User: The target is a MurNAc-LAA domain-containing protein: MPMTNSPFTRRRALLAAAAGAGVAVAPWAASPALAATPRVYIDPGHGGTDSGATGNGLQEKTVTLNIALQVRNMLASYPVLVRMSRTTDITRSLTYRSDDANAWGATIFIAIHINAGGGTGFESFRYPGVGATTQRLHSLMHSNVIAGMRTVSAVTDRGQKTADFHVLRETAMPAVLTENLFIDTVSNANLLKNASFLTATARGHTNGILRFLGL

The starting binder is a nanobody: QVQLQESGGGLVQPGGSLRLSCAASGFTFSDYFMSWVRQAPEKGLEWVSTISKRSITTYYKDSVKGRFTVSRDNAKNTLYLQMNSLKPEDAAQYYCARVPELEGSPYYLPIELRGQGTQVTVSS

Here is the predicted structure of the unmutated complex.
């Protein structure tokens, strides 16, 4: 079950090791040198002159960057390439984020945000009407992030949703956006100030990415 | 120049209903997301609801979800908010706003309010 729907395994699952046995390796069996290394694009929301939402002594731009940098660090020991829209507190337009991911040829795109508007809990978004590959990425990201958060605290699961957000619409690969609690809700903001909670959140993102990629 | 005119407010009893309208001009209405925001006396501006360009997706503040319905008529350049089961905490001056591209949240507070707003009062 776990390997059957990966793009790498759709055609691969039927064959033996390539070299040596006198068995012709089918010409369609990829060698490791021909297989594309997955390219993970991580987009920490806001930055620079755009603080994002603010509340309870936090700025969204700071929290999103913290989580995103931890995800990159956790992925460093895996056979993936990681690119980020920013790695410091700088301004990036919405058009830059989508164009950069597209030009780089990202395998998947993950945007990291913090919510506002007086709610509580975790939710995540995909673009409306996307196909099964994006829906699978969304499900794995959602379940693994909330599971990660829940290793530290009870967190309301607000569900998987659709939204017409620029970075979901304008990217050319499967894309998901996570809304990691509400910065303007005191209980949520206290968790966003908690280093263990942020690490657990980053672990959840990392686990979702690895599960999707079959790593 | 962007012009927005809100109407439909009034005085209702708790549990009552109102339908707000927002007439838009000075821009291509169907090219933009639209939001409702509100402000009670001595309080900051509060986001209420957002609707996409073609009404495919709608978004609500948690406290109004299930009671309020945002809609739009692009042929008439008009945004609506149907408010049912009104509560005293819903009393506020209501404004509509044109929304720039949504980045990662349906939550949007305009920098500048364009219309005069419409008053919703809920009396006990």

What is its site like?

Advisor: Numbering each chain sequentially, the binder's CDR3 loop lies in a pocket lined by target H46, H113, F165 and E179, with target R97 and R169 nearby. All structures and outcomes here are model predictions, so experiments could show otherwise.

User: Binder T57, in CDR2, grazes target T162, and binder G104 brushes target H113, F165, L177 and E179. Would T57->M/G104->F bind more weakly than the start, or more strongly?

Advisor: Much more weakly, the predictions say. No reliable pose emerges, though phenylalanine may overfill the space around glycine. The start remains the running best.

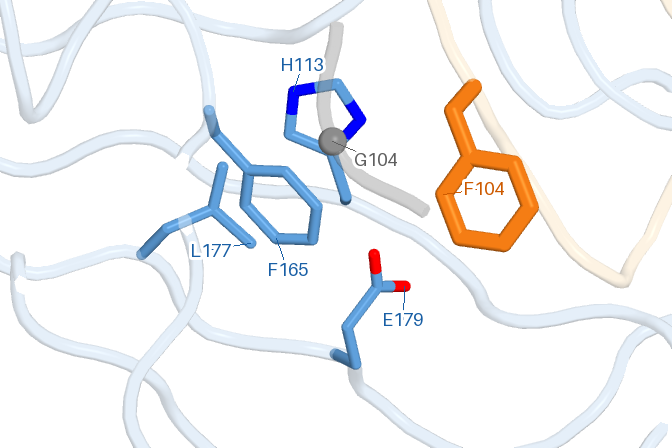
G104->F overlaid on the earlier pose, old residue gray and new orange, with target H113, F165, L177 and E179 in blue. These views use one predicted model apiece and draw its polar contacts as dashes; the text counts only contacts that most of the models share.

User: Binder L102 rests against target F165 and shares a backbone hydrogen bond with target H166. Is L102->V/G104->F a poorer binder than the running best?

Advisor: Yes, predicted to be far poorer, with its placement uncertain. The recurring phenylalanine is suspect, but the shorter valine could also lose contact.

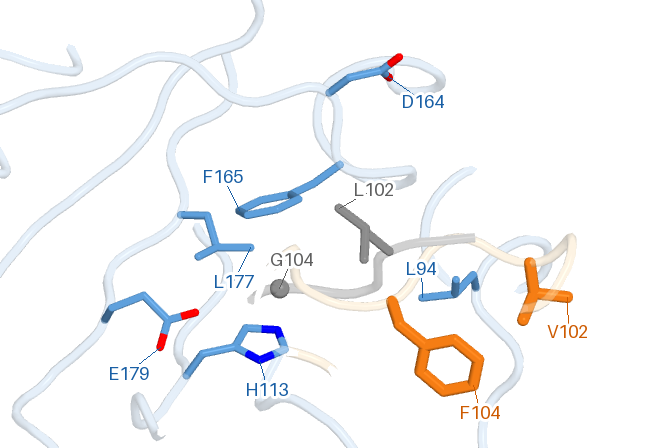
L102->V/G104->F overlaid near target H113, F165 and L177.

User: Binder E103 hydrogen-bonds to target H46, touches L94 and H113, and forms a salt bridge with R97, close to acidic D50. How would you categorise E103->Q?

Advisor: Affinity-neutral in the model, so E103 stays. Glutamine loses the salt bridge but hydrogen-bonds to target H46 and D50, while binder S105 gains a backbone hydrogen bond to target E179. Relief of charge repulsion may offset the loss.

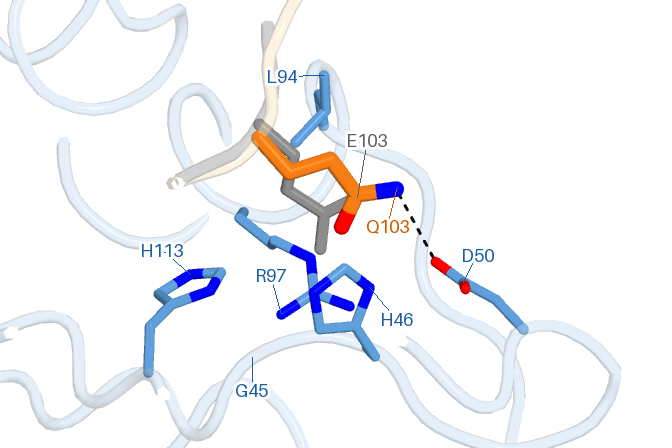
E103->Q with target H46, D50 and R97.

User: Binder Y59 lies against target A163, and binder E101 forms a salt bridge with target R169. How does Y59->W/E101->K compare with the running best?

Advisor: It probably underperforms by a wide margin. Its contacts are unresolved, but lysine would face a like-charged arginine, and tryptophan adds bulk.

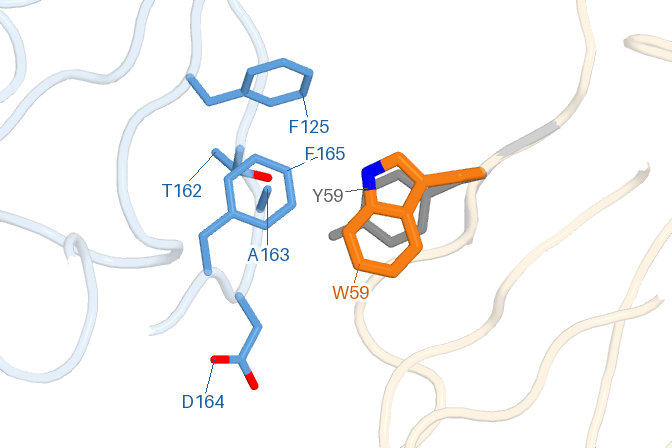
Y59->W overlaid near target F125, A163 and F165.

User: Binder Y107 leans on target A116 and G117. What does E103->D/Y107->H do to binding?

Advisor: Predicted binding weakens, and no dependable pose results. Aspartate may be too short to span target H46 and R97, though this design cannot separate the changes.

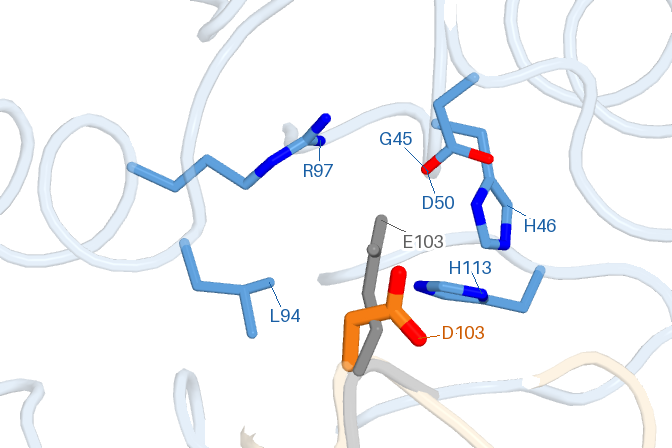
E103->D with target H46, D50 and R97.

User: At those same positions, would E103->L/Y107->L bind more weakly or more strongly?

Advisor: Far more weakly, as computed, with no settled placement. Leucine's side chain cannot supply glutamate's hydrogen bonds or charge, which plausibly contributes.

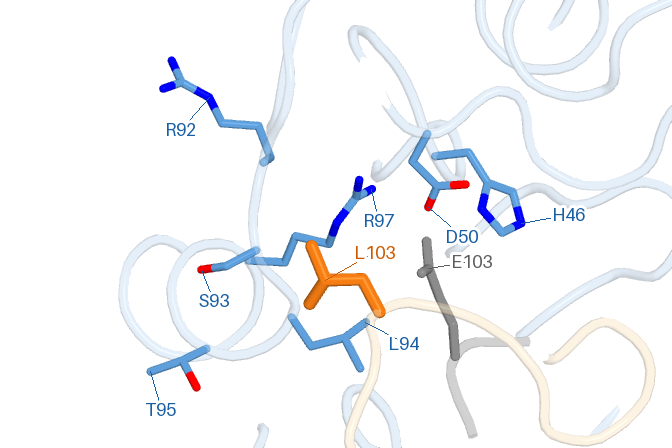
E103->L overlaid near target H46, L94 and R97.

User: Is E101->T/Y107->M, changing the partners of target R169 and A116, a poorer binder?

Advisor: Yes, it is expected to be much poorer. The pose is unclear, but threonine cannot form the salt bridge, and methionine lacks tyrosine's flat packing surface.

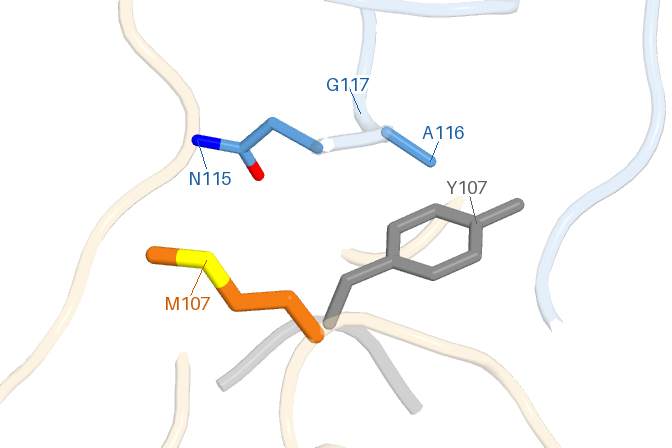
Y107->M overlaid near target N115, A116 and G117.

User: Binder F33, in CDR1, sits against target D164. How would you categorise F33->R/E103->Y?

Advisor: Strongly affinity-reducing, by prediction, with no trustworthy contacts. Arginine might suit an acidic neighbour, but tyrosine may crowd the pocket that holds glutamate.

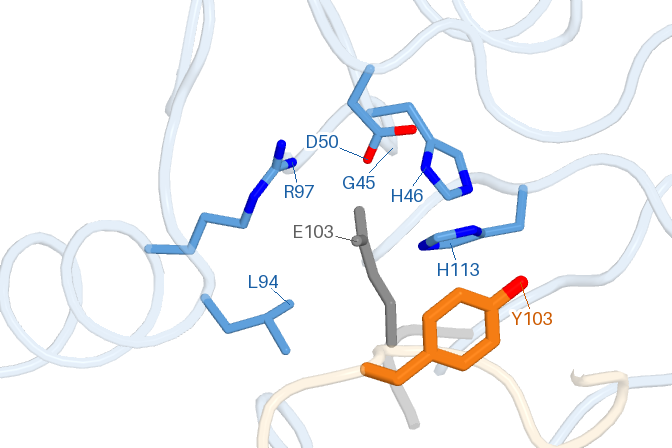
E103->Y overlaid near target H46, R97 and H113.

User: Binder L102 and G104 both border target F165. How does L102->F/G104->A fare?

Advisor: It probably underperforms the running best. Its pose is doubtful, but both changes add volume where room may be scarce.

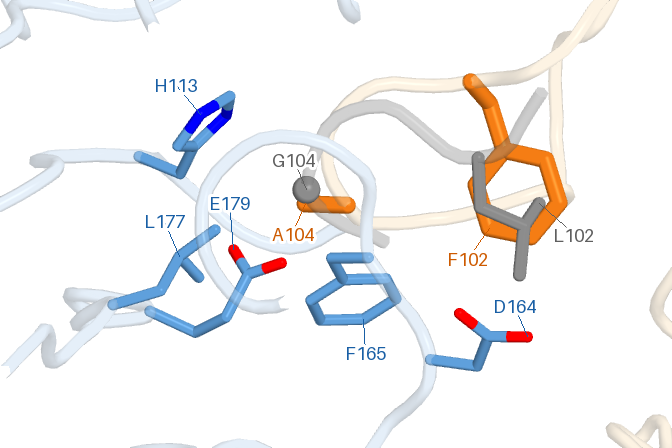
L102->F/G104->A with target H113, F165 and L177.

User: Binder P106 also presses against target F165. What follows from E103->A/P106->R?

Advisor: Modelled binding becomes much weaker, without a clear pose. Alanine removes glutamate's polar group, and losing proline may loosen the loop.

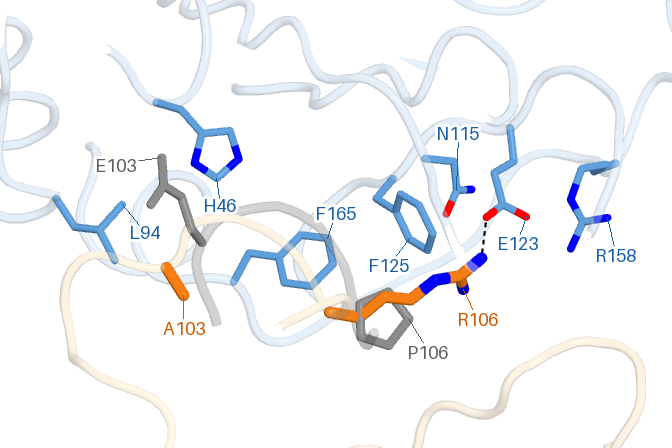
E103->A/P106->R with target H46, F125 and F165.

User: Binder S105 skims target N115, A116, F165 and E179. Would E103->Y/S105->Y bind more weakly or more strongly?

Advisor: Much more weakly, according to the model. No placement is convincing, perhaps because two large rings overfill the pocket.

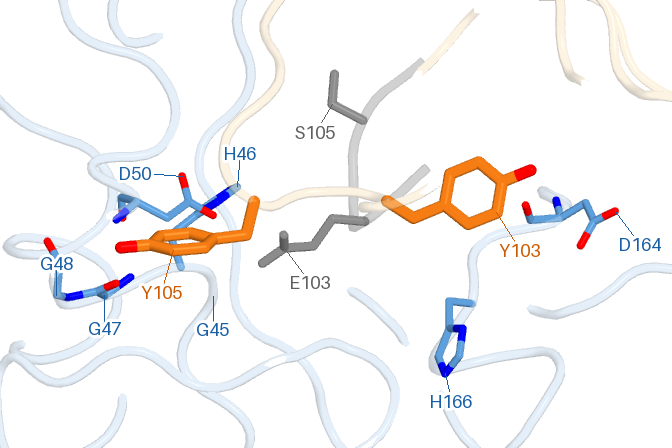
E103->Y/S105->Y overlaid near target H46, D50 and H166.

User: Is E101->Q alone, opposite target R169, a poorer binder?

Advisor: Yes, far poorer in the predictions, with unresolved contacts. Glutamine is about glutamate's size but neutral, suggesting that charge matters here more than at binder position 103.

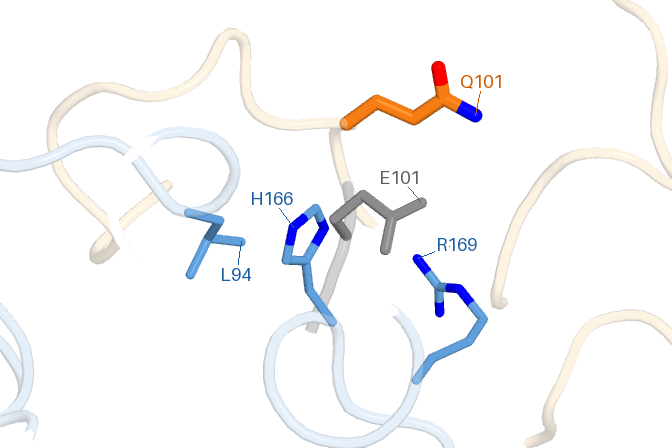
E101->Q overlaid near target L94, H166 and R169.

User: How would you categorise E103->V/G104->N, changing two neighbours of target H113?

Advisor: Sharply affinity-reducing, as modelled. The pose is unreliable, but valine offers no polar side chain, and asparagine may not fit where glycine does.

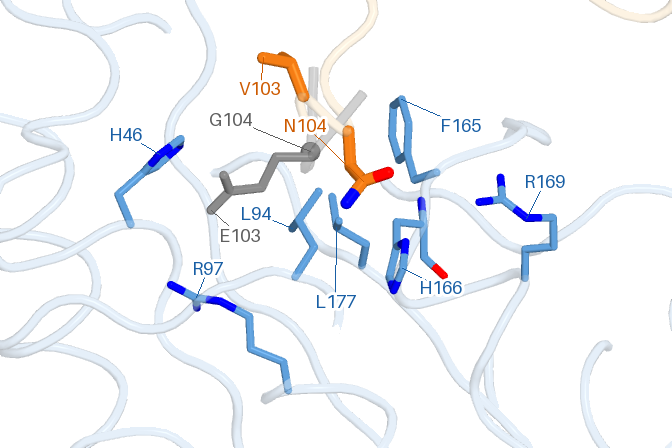
E103->V/G104->N overlaid near target H46, R97 and F165.

User: How does T57->S/E101->D compare, trimming the residues beside target T162 and R169?

Advisor: It probably outperforms the running best, and both changes carry forward. Binder D101 keeps the salt bridge and adds packing and a hydrogen bond with target H166. Binder S57 lightly touches target P128, A163 and D164.

Elsewhere, the backbone of binder S105 hydrogen-bonds to target E179 and binder Y107 meets target N115, although binder K53 nears the like-charged target R169. The shorter acid may seat the loop better, but serine could share the credit.

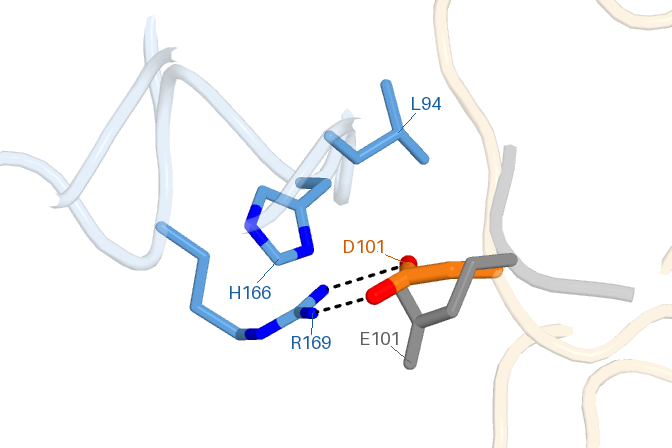
E101->D with target L94, H166 and R169.

User: Binder D101 now engages target H166 and R169, while binder G104 still brushes the pocket. What does D101->L/G104->T do?

Advisor: Expected binding becomes far weaker, and the placement uncertain. Leucine forfeits the salt bridge and hydrogen bond, and branched threonine may crowd the pocket.

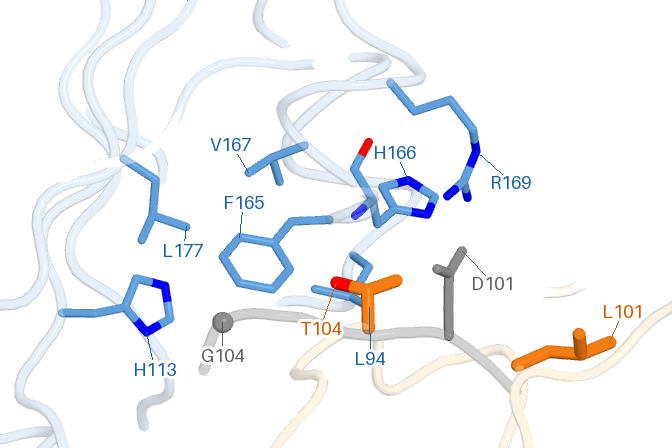
D101->L/G104->T overlaid near target H113, H166 and R169.

User: Binder S57 only grazes target P128, A163 and D164. Would S57->R bind more weakly or more strongly?

Advisor: Much more weakly, by prediction. Arginine contacts target P128 and hydrogen-bonds to T162, but binder E103 loses its salt bridge to target R97 and its hydrogen bond to the target H46 backbone. The long side chain may shift the binder, gaining local contacts at the pocket's expense.

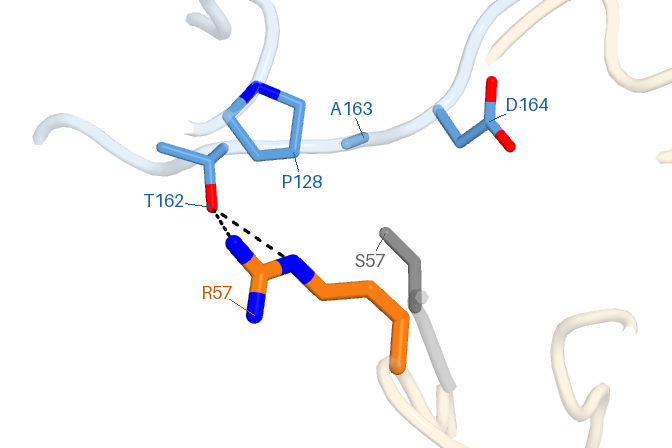
S57->R with target P128, T162, A163 and D164.

User: Binder Y107 now rests on target N115 and A116. Is Y107->H a poorer binder?

Advisor: No, it is predicted to be better and becomes the running best. Histidine keeps those contacts, reaches target A53 and hydrogen-bonds to target E60, so a smaller polar ring seems to fit. This points to aspartate as the likely problem in E103->D/Y107->H, although the background differs.

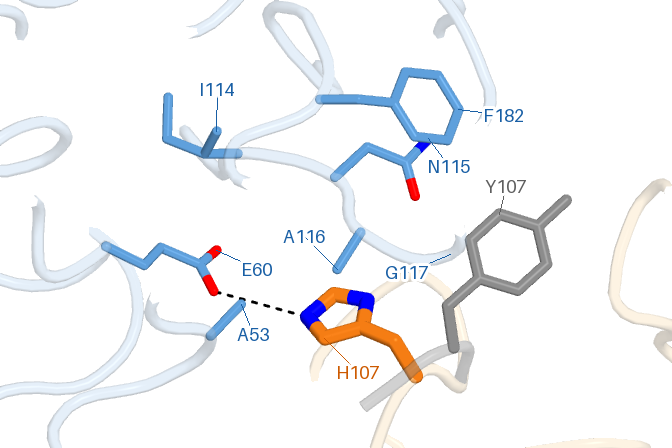
Y107->H with target A53, E60, N115 and A116.

User: Binder Y59 now touches target A163 and F165 and hydrogen-bonds to the target D164 backbone. Binder Y108 has no consistent contact. How would you categorise Y59->M/Y108->H?

Advisor: Affinity-enhancing in the model, so both are kept. Binder M59 nestles against target F125 and F165, and binder H108 meets target H46 and G52. Binder S57 settles against target A163 and D164, taking over the hydrogen bond to that backbone. Flexible, nonpolar methionine plausibly suits the aromatic patch while histidine widens the interface, but neither change is isolated.

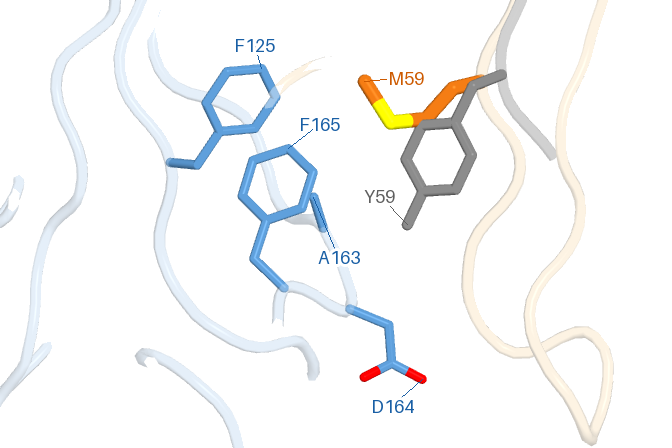
Y59->M with target F125, A163, D164 and F165.

User: Which design is best overall?

Advisor: The one carrying T57->S/Y59->M/E101->D/Y107->H/Y108->H, with a confidently modelled interface and far better predicted binding than the start: QVQLQESGGGLVQPGGSLRLSCAASGFTFSDYFMSWVRQAPEKGLEWVSTISKRSISTMYKDSVKGRFTVSRDNAKNTLYLQMNSLKPEDAAQYYCARVPDLEGSPHHLPIELRGQGTQVTVSS

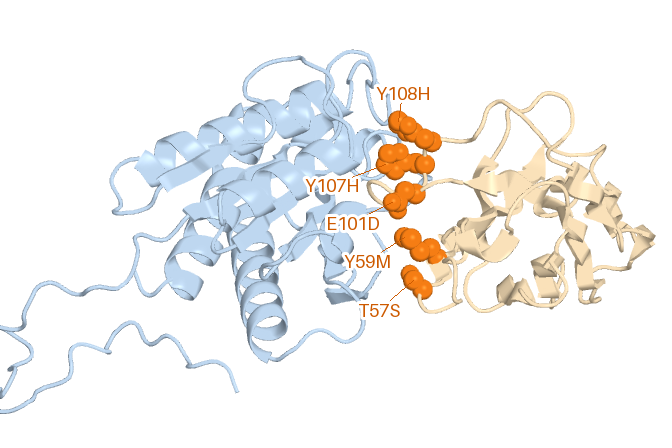
The whole complex, target pale blue and binder pale orange, with side chains that differ from the start as orange spheres.

User: What does this target want from a binder?

Advisor: The predictions favor a closely fitted CDR3. Binder position 101 wants an acid facing target R169, with aspartate also engaging target H166. Position 103 takes glutamate or glutamine to hydrogen-bond with target H46. Binder L102 covers target F165, while small G104 and S105 sit by target E179. Histidine suits position 107, though its bond to target E60 is absent from the final model, and binder H108 adds packing.

In CDR2, the favored design has a small polar residue at 57 and methionine at 59. Binder F33 supports these against target D164, while framework K61 and D62 engage target G117 and R158, respectively.

The predictions argue against removing the negative charge at 101 or placing arginine at 57. They also disfavor enlarging G104 or making 103 nonpolar or aromatic, although that evidence comes only from paired changes.